# Nanobody substitutions against a PknH-like extracellular domain

A tryptophan set in a beta strand is the landmark of this site, offering a broad aromatic face among charged side chains and nearby loops. It belongs to the target, a PknH-like extracellular domain-containing protein from Micromonospora, possibly represented here by a single domain. The binder is a 119-residue nanobody (VHH).

Target sequence: MRTKTGHEANLRVEASTPATAEEAASLYRGTRQATGMASAGPVAGVGEEAEAFTKQSTPGFKYAEYMVHSRTGNLVVKVWLAVGGDSFTPTETLAARAVAILSATRSAVPVA

Starting nanobody: QVQLQESGGGLVQSGGSLRLSCAASRNILSFLYMGWYRQAPGNQRELVASINPGGRTAYVDSVKGRFTISRDIAENTVYLQMNSLNPEDTAVYYCKGTEPRRFGLEDYWGKGTQVTVSS

In silico complex, binder last:
């Protein structure tokens, strides 16, 4: 995937509806435990619980990653965005885009 | 699943040249980037050169003008041409591939190939 400015961008989105709220909470905690990224704290307004993570790396290019996930009842939504280029994309920019995608995804998931 | 195999290392005199190869078990364009790293005894593994799917390259300052990263997409192989070698280039050289997997970046490393530059 390529941006209009020539930056390399990658997006992953997942929405899950386990049978129970307990299973959803377990999935949410599992994401927190499995990430190799640094906590960026809670995110308001996108679920009963939501939090974000960030990571920067320089494999000859400057990659900035942002992940946000949320749980509401039995719905878990996870968005991961990474952008690489000659400079680090600011965390605020990644956050705004990732949270917007997460919100749209929550709204699009059919309810049982 | 992903296998990276380096070759081309060896012993060479100062001022000499070597060409390292890294054969990948899958299409090298599927990686977000591929690169060469090196580790000398007592040091941390450090980036030497990298290449992205679009063909853009990057080098650490100490090798610019002497080393060239390239690839053969049809052969799923990445190369490192090393010219004007000096003893400070002595290290184990590793091939790395990084791809987006699920919700993160995953690194795959080769086993490494020894490069020894004698004075």

All structures and outcomes below are model predictions, and none has been checked by experiment. Numbering runs sequentially along each chain and follows no antibody scheme. Each mutant is built on and compared with the parent, meaning the best design so far.

## Y33W and F103E

The model says Y33W with F103E weakens the interface. Binder Tyr33 in CDR1 gets a larger ring, while Phe103 in CDR3 trades its ring for a carboxylate. Neither the starting nanobody nor this mutant is placed reliably on the target, so contacts cannot tell us which substitution is responsible. Both are dropped.

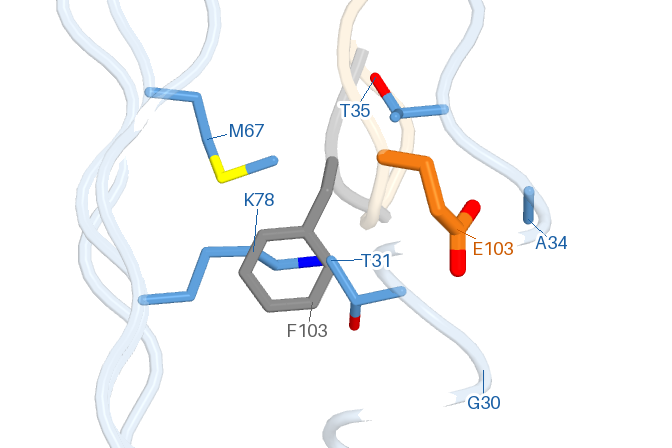
F103E near target Thr31, Met67 and Lys78, with the old binder laid onto the new pose, the old side chain gray, the new one orange and target residues blue. In every panel, a dashed line is a polar contact in that particular model; the text follows the consensus of the predictions, so the two can differ.

## A58K

Predicted affinity following A58K stays about level with the parent's. A long, positively charged side chain replaces a methyl group in the binder's CDR2, but the docking remains uncertain and no contact can be assigned to either. The parent stays as it is.

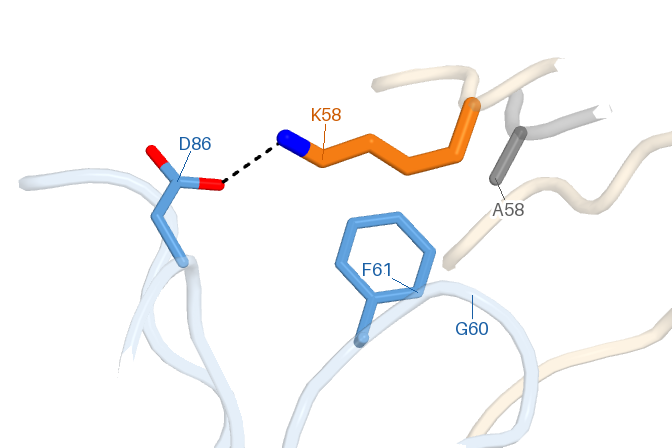
A58K with target Gly60, Phe61 and Asp86.

## F103H

Per the model, binding after F103H moves neither up nor down to speak of. Histidine keeps a flat ring at this binder position, though a smaller and more polar one. That may be why it is tolerated, but there is no dependable pose to check the idea against. Phe103 stays.

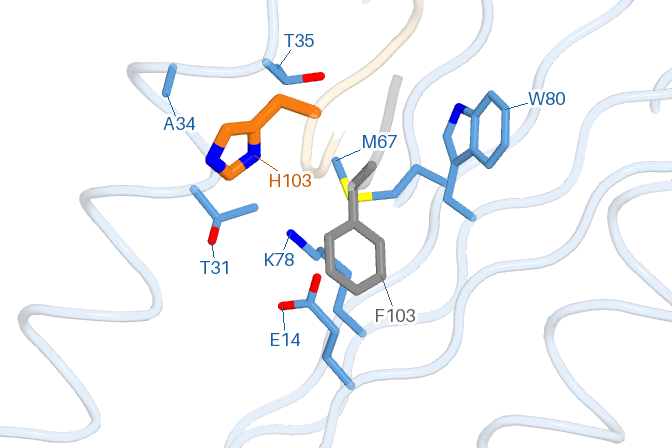
F103H among target residues including Glu14, Met67, Lys78 and Trp80.

## F103K and G104L

With F103K and G104L, the binder is predicted to grip the target less well. CDR3 loses an aromatic ring and a flexible glycine together, gaining a charge and a branched side chain. Either change could matter, and the uncertain placement cannot settle it. Neither is kept.

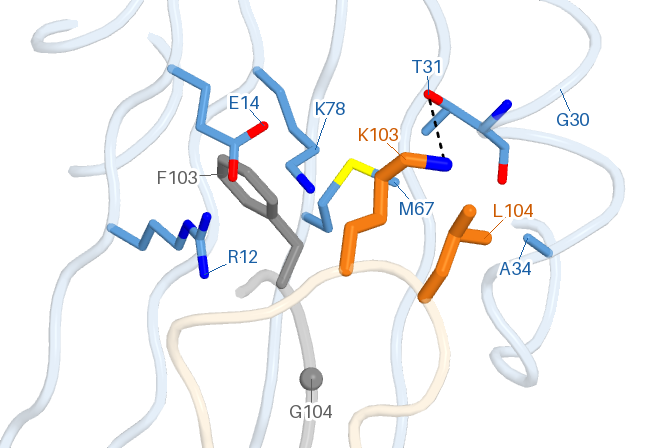
F103K and G104L near target Arg12, Glu14, Met67 and Lys78.

## S50R

The binder bearing S50R underperforms the parent in the prediction. A small hydroxyl side chain in CDR2 becomes a bulky cation, so size or charge could be the trouble, although there are no trustworthy contacts to consult. Ser50 is retained.

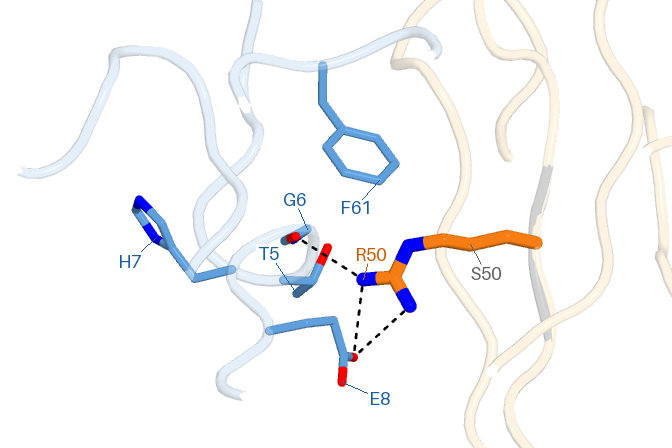
S50R near target Thr5, His7, Glu8 and Phe61, with the old binder laid onto the new pose.

## F103L and L105I

Let's talk about F103L with L105I: the pair hurts predicted binding. Both CDR3 positions remain hydrophobic, which suggests that shape matters as well as greasiness at one or both. The model has no settled pose for this mutant either, and the starting design remains the parent.

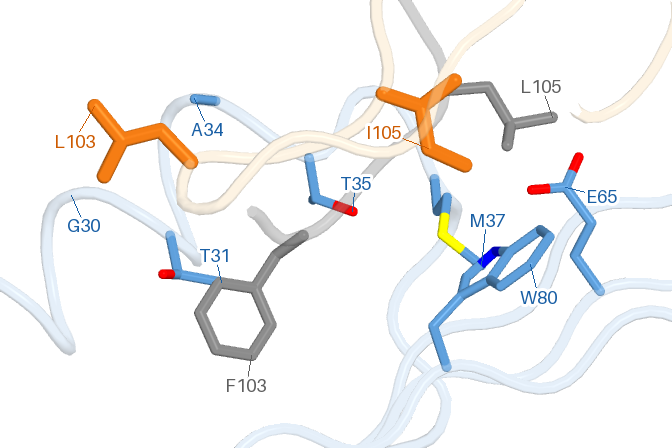
F103L and L105I near target Thr35, Met37, Glu65 and Trp80, with the old binder laid onto the new pose.

## N52A

The model says N52A leaves binding essentially as it was. Removing this amide from CDR2 has no evident cost, but a neutral result in a binder that cannot be docked reliably says little about the residue's role. The substitution is not adopted.

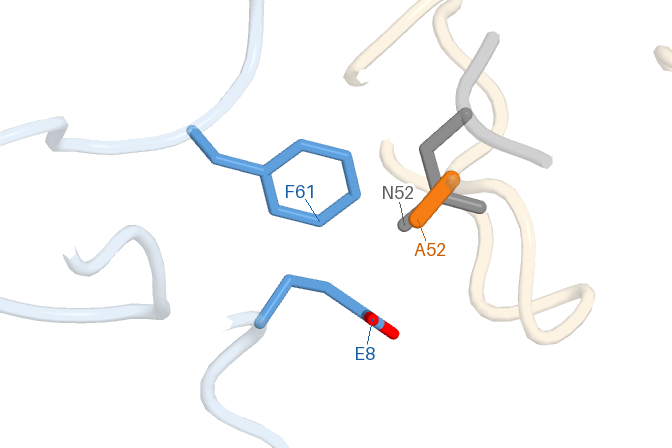
N52A with target Glu8 and Phe61.

## Y33V

Predicted affinity increases following Y33V. Where the parent had no reliable placement, the mutant has a definite one, with binder Val33 resting against Pro59 and Phe61 in a target loop.

Proline and phenylalanine rings offer nonpolar surfaces that suit a compact hydrophobic side chain. Tyrosine may simply have been too large to let this loop approach. The earlier loss with tryptophan fits that reading, although that mutant also carried F103E. The Y33V mutant becomes the parent.

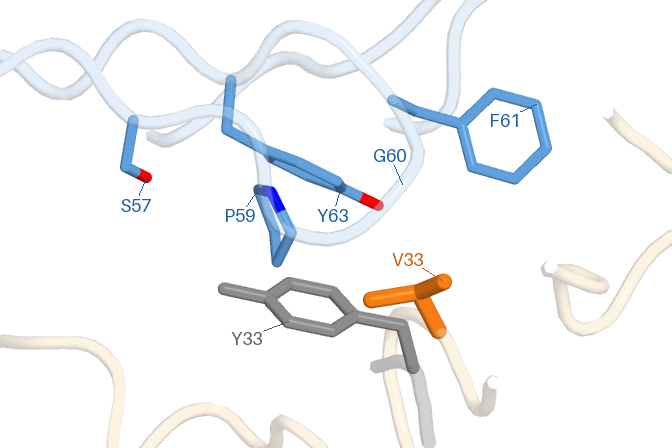
Y33V with target Ser57, Pro59, Gly60, Phe61 and Tyr63.

## R102G

Per the model, binding after R102G moves sharply upward. In the parent, CDR3 Arg102 forms a salt bridge with target Glu14, but also holds its positive charge close to target Lys78. Glycine gives up the bridge, removes the like-charge pairing and only grazes target Arg12.

A reasonable inference is that the repulsion cost more than the bridge was worth, and glycine may also let the loop settle more comfortably. It pays to inspect every charge around a salt bridge before treating it as an asset. R102G joins Y33V in the parent.

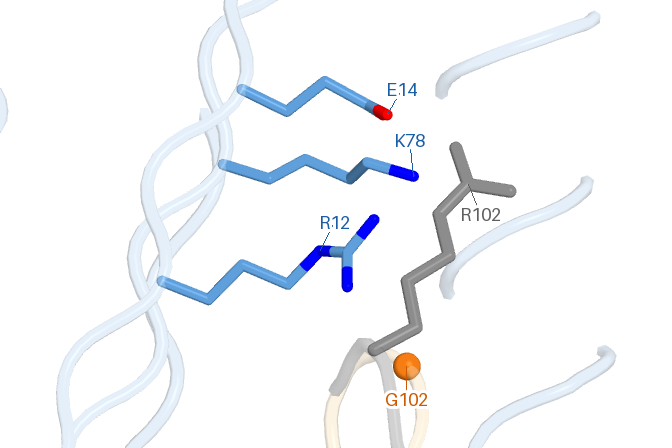
R102G with target Arg12, Glu14 and Lys78.

## L32V and A58K

With L32V and A58K, the binder is expected to grip the target better. In CDR1, Leu32 lay against target Asn10 and Tyr63, whereas the shorter valine keeps only Tyr63. In CDR2, Lys58 preserves alanine's contact with target Phe61 and adds a salt bridge to target Asp86. Elsewhere, binder Pro53 now meets target Glu8, and binder Gly54 makes a backbone hydrogen bond to that same glutamate.

Lysine suits this spot chemically, with a hydrocarbon stem for the ring and a charged tip for the carboxylate. Still, A58K alone made little difference in the starting design, and neither substitution is isolated on this parent, so the credit belongs to the pair. Both are carried forward.

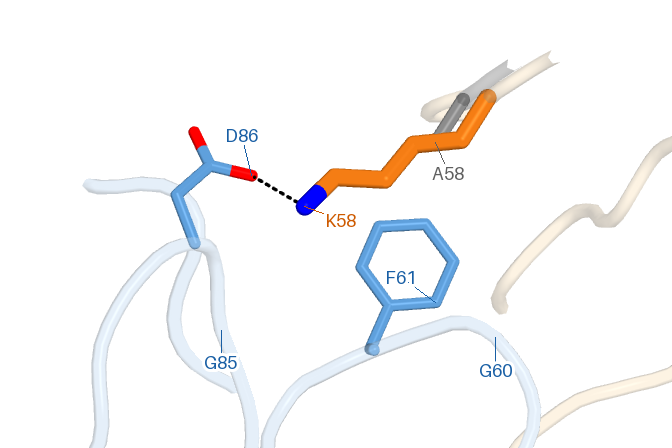
A58K with target Gly60, Phe61, Gly85 and Asp86.

## F103N and G104I

The binder bearing F103N and G104I falls far below the parent in predicted binding. Binder Phe103 nestles among target Arg12, Glu14, Met67, Lys78 and Trp80. Asparagine still meets Lys78 and Trp80, with a backbone hydrogen bond to the latter, but loses the rest. Binder Gly104 only brushed target Glu65 and Trp80, and isoleucine does little more, adding a glancing touch on target Thr35.

Backbone hydrogen bonds also appear from binder Val32 to target Tyr63 and from binder Gly102 to target Arg12, while binder Pro53 and Pro100 lose their packing against target Glu8 and Asn10, respectively. The new bonds apparently cannot repay the lost packing, though replacing the glycine may carry its own cost. The parent is unchanged.

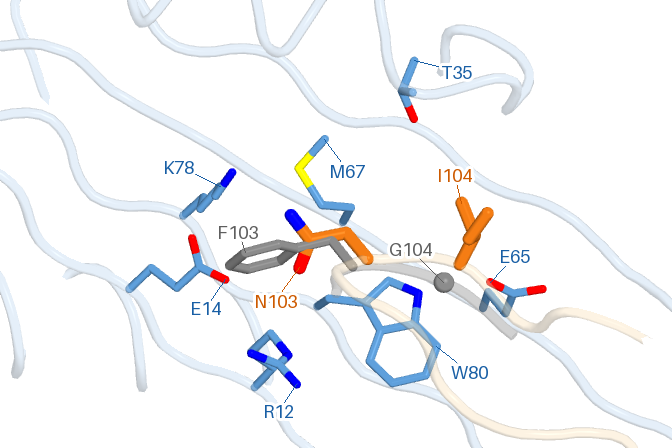
F103N and G104I near target Arg12, Glu14, Glu65, Met67, Lys78 and Trp80.

## L29R

Consider L29R, which makes no real difference to predicted binding. Neither leucine nor arginine at this CDR1 position keeps a persistent contact with the target, which probably explains why so large a chemical change passes unnoticed. Leu29 stays.

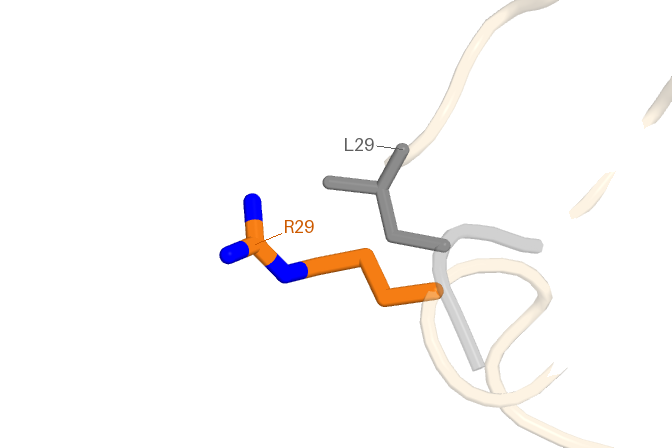
L29R, with no target residue close enough to be drawn.

## F103Q

The model says F103Q greatly weakens the interface. Glutamine hydrogen bonds to target Lys78, but the ring's packing across target Arg12, Glu14, Met67, Lys78 and Trp80 is gone. A new backbone hydrogen bond from binder Val32 to target Tyr63 does not rescue it.

Here position 103 is changed alone in a well-defined complex. Despite its charged residues, this patch seems to prefer a flat ring, presumably because methionine, tryptophan and the carbon stems of those charged side chains form a nonpolar bed. That fits histidine being tolerated earlier, and every mutant without a ring here faring worse, although the early poses were uncertain and most of those mutants had a second substitution. Phe103 is kept.

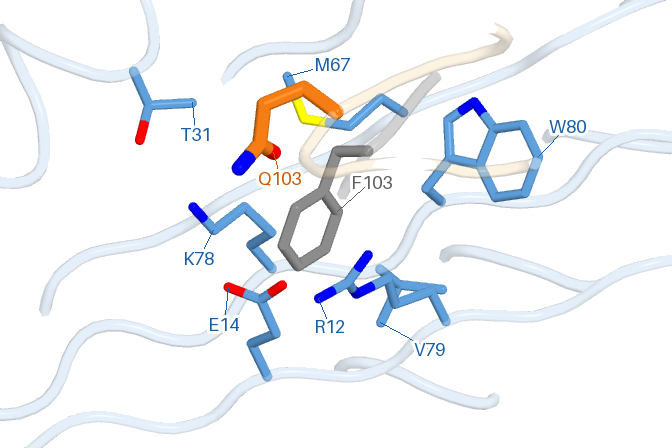
F103Q near target Arg12, Glu14, Met67, Lys78 and Trp80.

## D107S

Computed affinity is about maintained following D107S. Binder Asp107 in CDR3 has no lasting contact with the target, and serine gains none, so this negative charge appears to matter little to the interface. The parent keeps its aspartate.

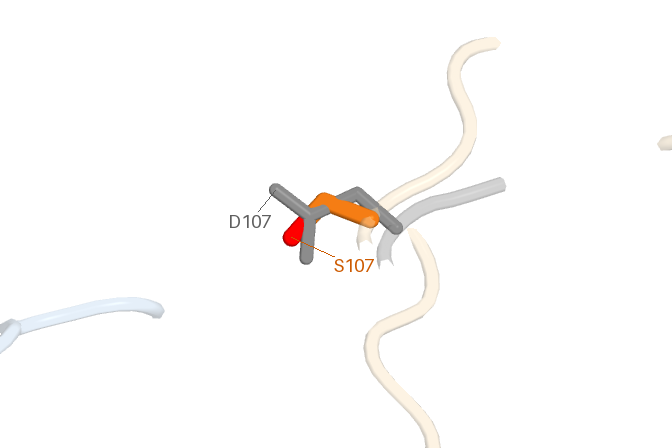
D107S, with no target residue near enough to appear.

## S50D

Per the model, binding after S50D moves steeply downward. Binder Ser50 sits against target Gly60 and hydrogen bonds to its backbone. Aspartate stays in contact but loses the bond.

Unlike serine, a charged aspartate side chain cannot donate a hydrogen bond, and it is costly to shield from water without a partner. Together with the earlier S50R result, this suggests a position suited to something small and uncharged. Ser50 stays.

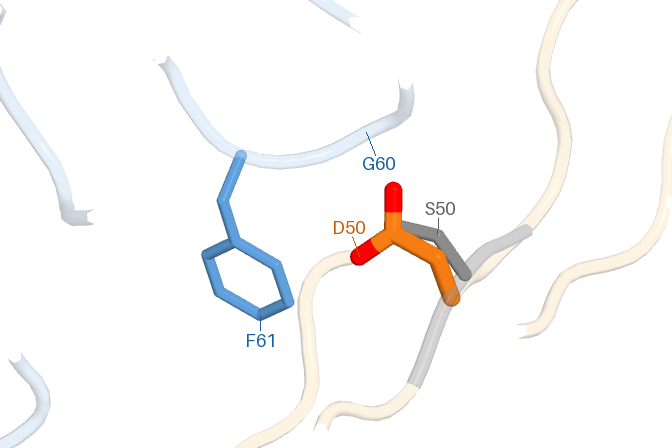
S50D with target Gly60 and Phe61.

## N52Y and R56E

With N52Y and R56E, the binder is predicted to grip the target far worse. In the parent, CDR2 residues Asn52 and Arg56 both lean on target Phe61, and Arg56 forms a salt bridge with target Asp86. The mutant can no longer be placed with confidence.

Glutamate would be expected to repel Asp86, and tyrosine might crowd Phe61, but the two effects cannot be separated here. Both substitutions are discarded.

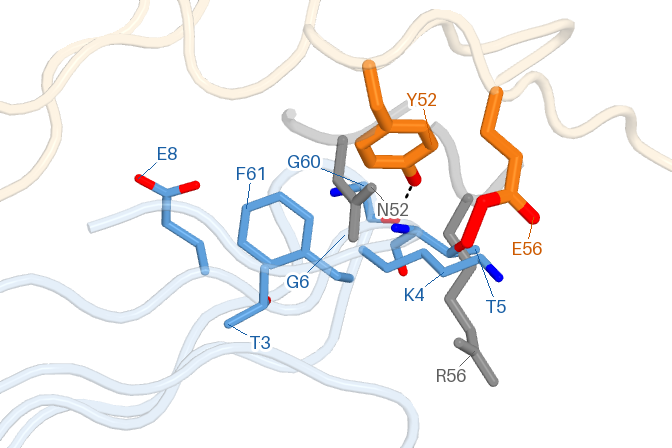
N52Y and R56E near target Thr3, Thr5, Glu8, Gly60 and Phe61.

## What this target wants from a binder

The best design overall carries L32V, Y33V, A58K and R102G. It has a confidently modelled interface and is predicted to bind far better than the starting nanobody.

Final sequence: QVQLQESGGGLVQSGGSLRLSCAASRNILSFVVMGWYRQAPGNQRELVASINPGGRTKYVDSVKGRFTISRDIAENTVYLQMNSLNPEDTAVYYCKGTEPRGFGLEDYWGKGTQVTVSS

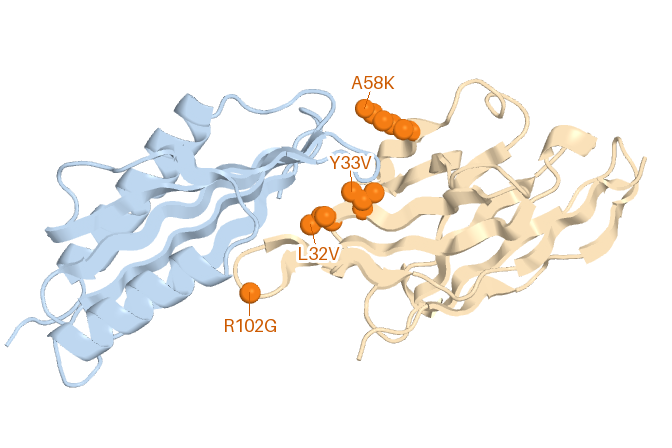
The whole final complex, with the target pale blue, the binder pale orange and side chains that differ from the start shown as orange spheres.

On the target's strands, the predictions favor an aromatic ring at binder position 103, where phenylalanine lies among target Arg12, Glu14, Met67, Lys78 and Trp80. Binder Pro100 and Leu105 add nonpolar contact with Trp80, while binder Val32 and Leu105 meet target Tyr63. At binder position 102, glycine is strongly preferred to arginine.

Around the target loop from Pro59 to Phe61, they favor a compact hydrophobe such as valine at binder position 33 and a small, neutral hydrogen bonding residue such as serine at 50. Binder Asn52, Arg56 and Lys58 gather around target Phe61, and the long cations also pair with target Asp86, although their individual contributions remain unresolved.

The predictions argue against bulk at binder position 33, either charge at 50, arginine at 102 beside target Lys78, and a large ring at 52 combined with an acid at 56. They also warn against trading the ring at 103 for a polar amide, even when new hydrogen bonds come with it.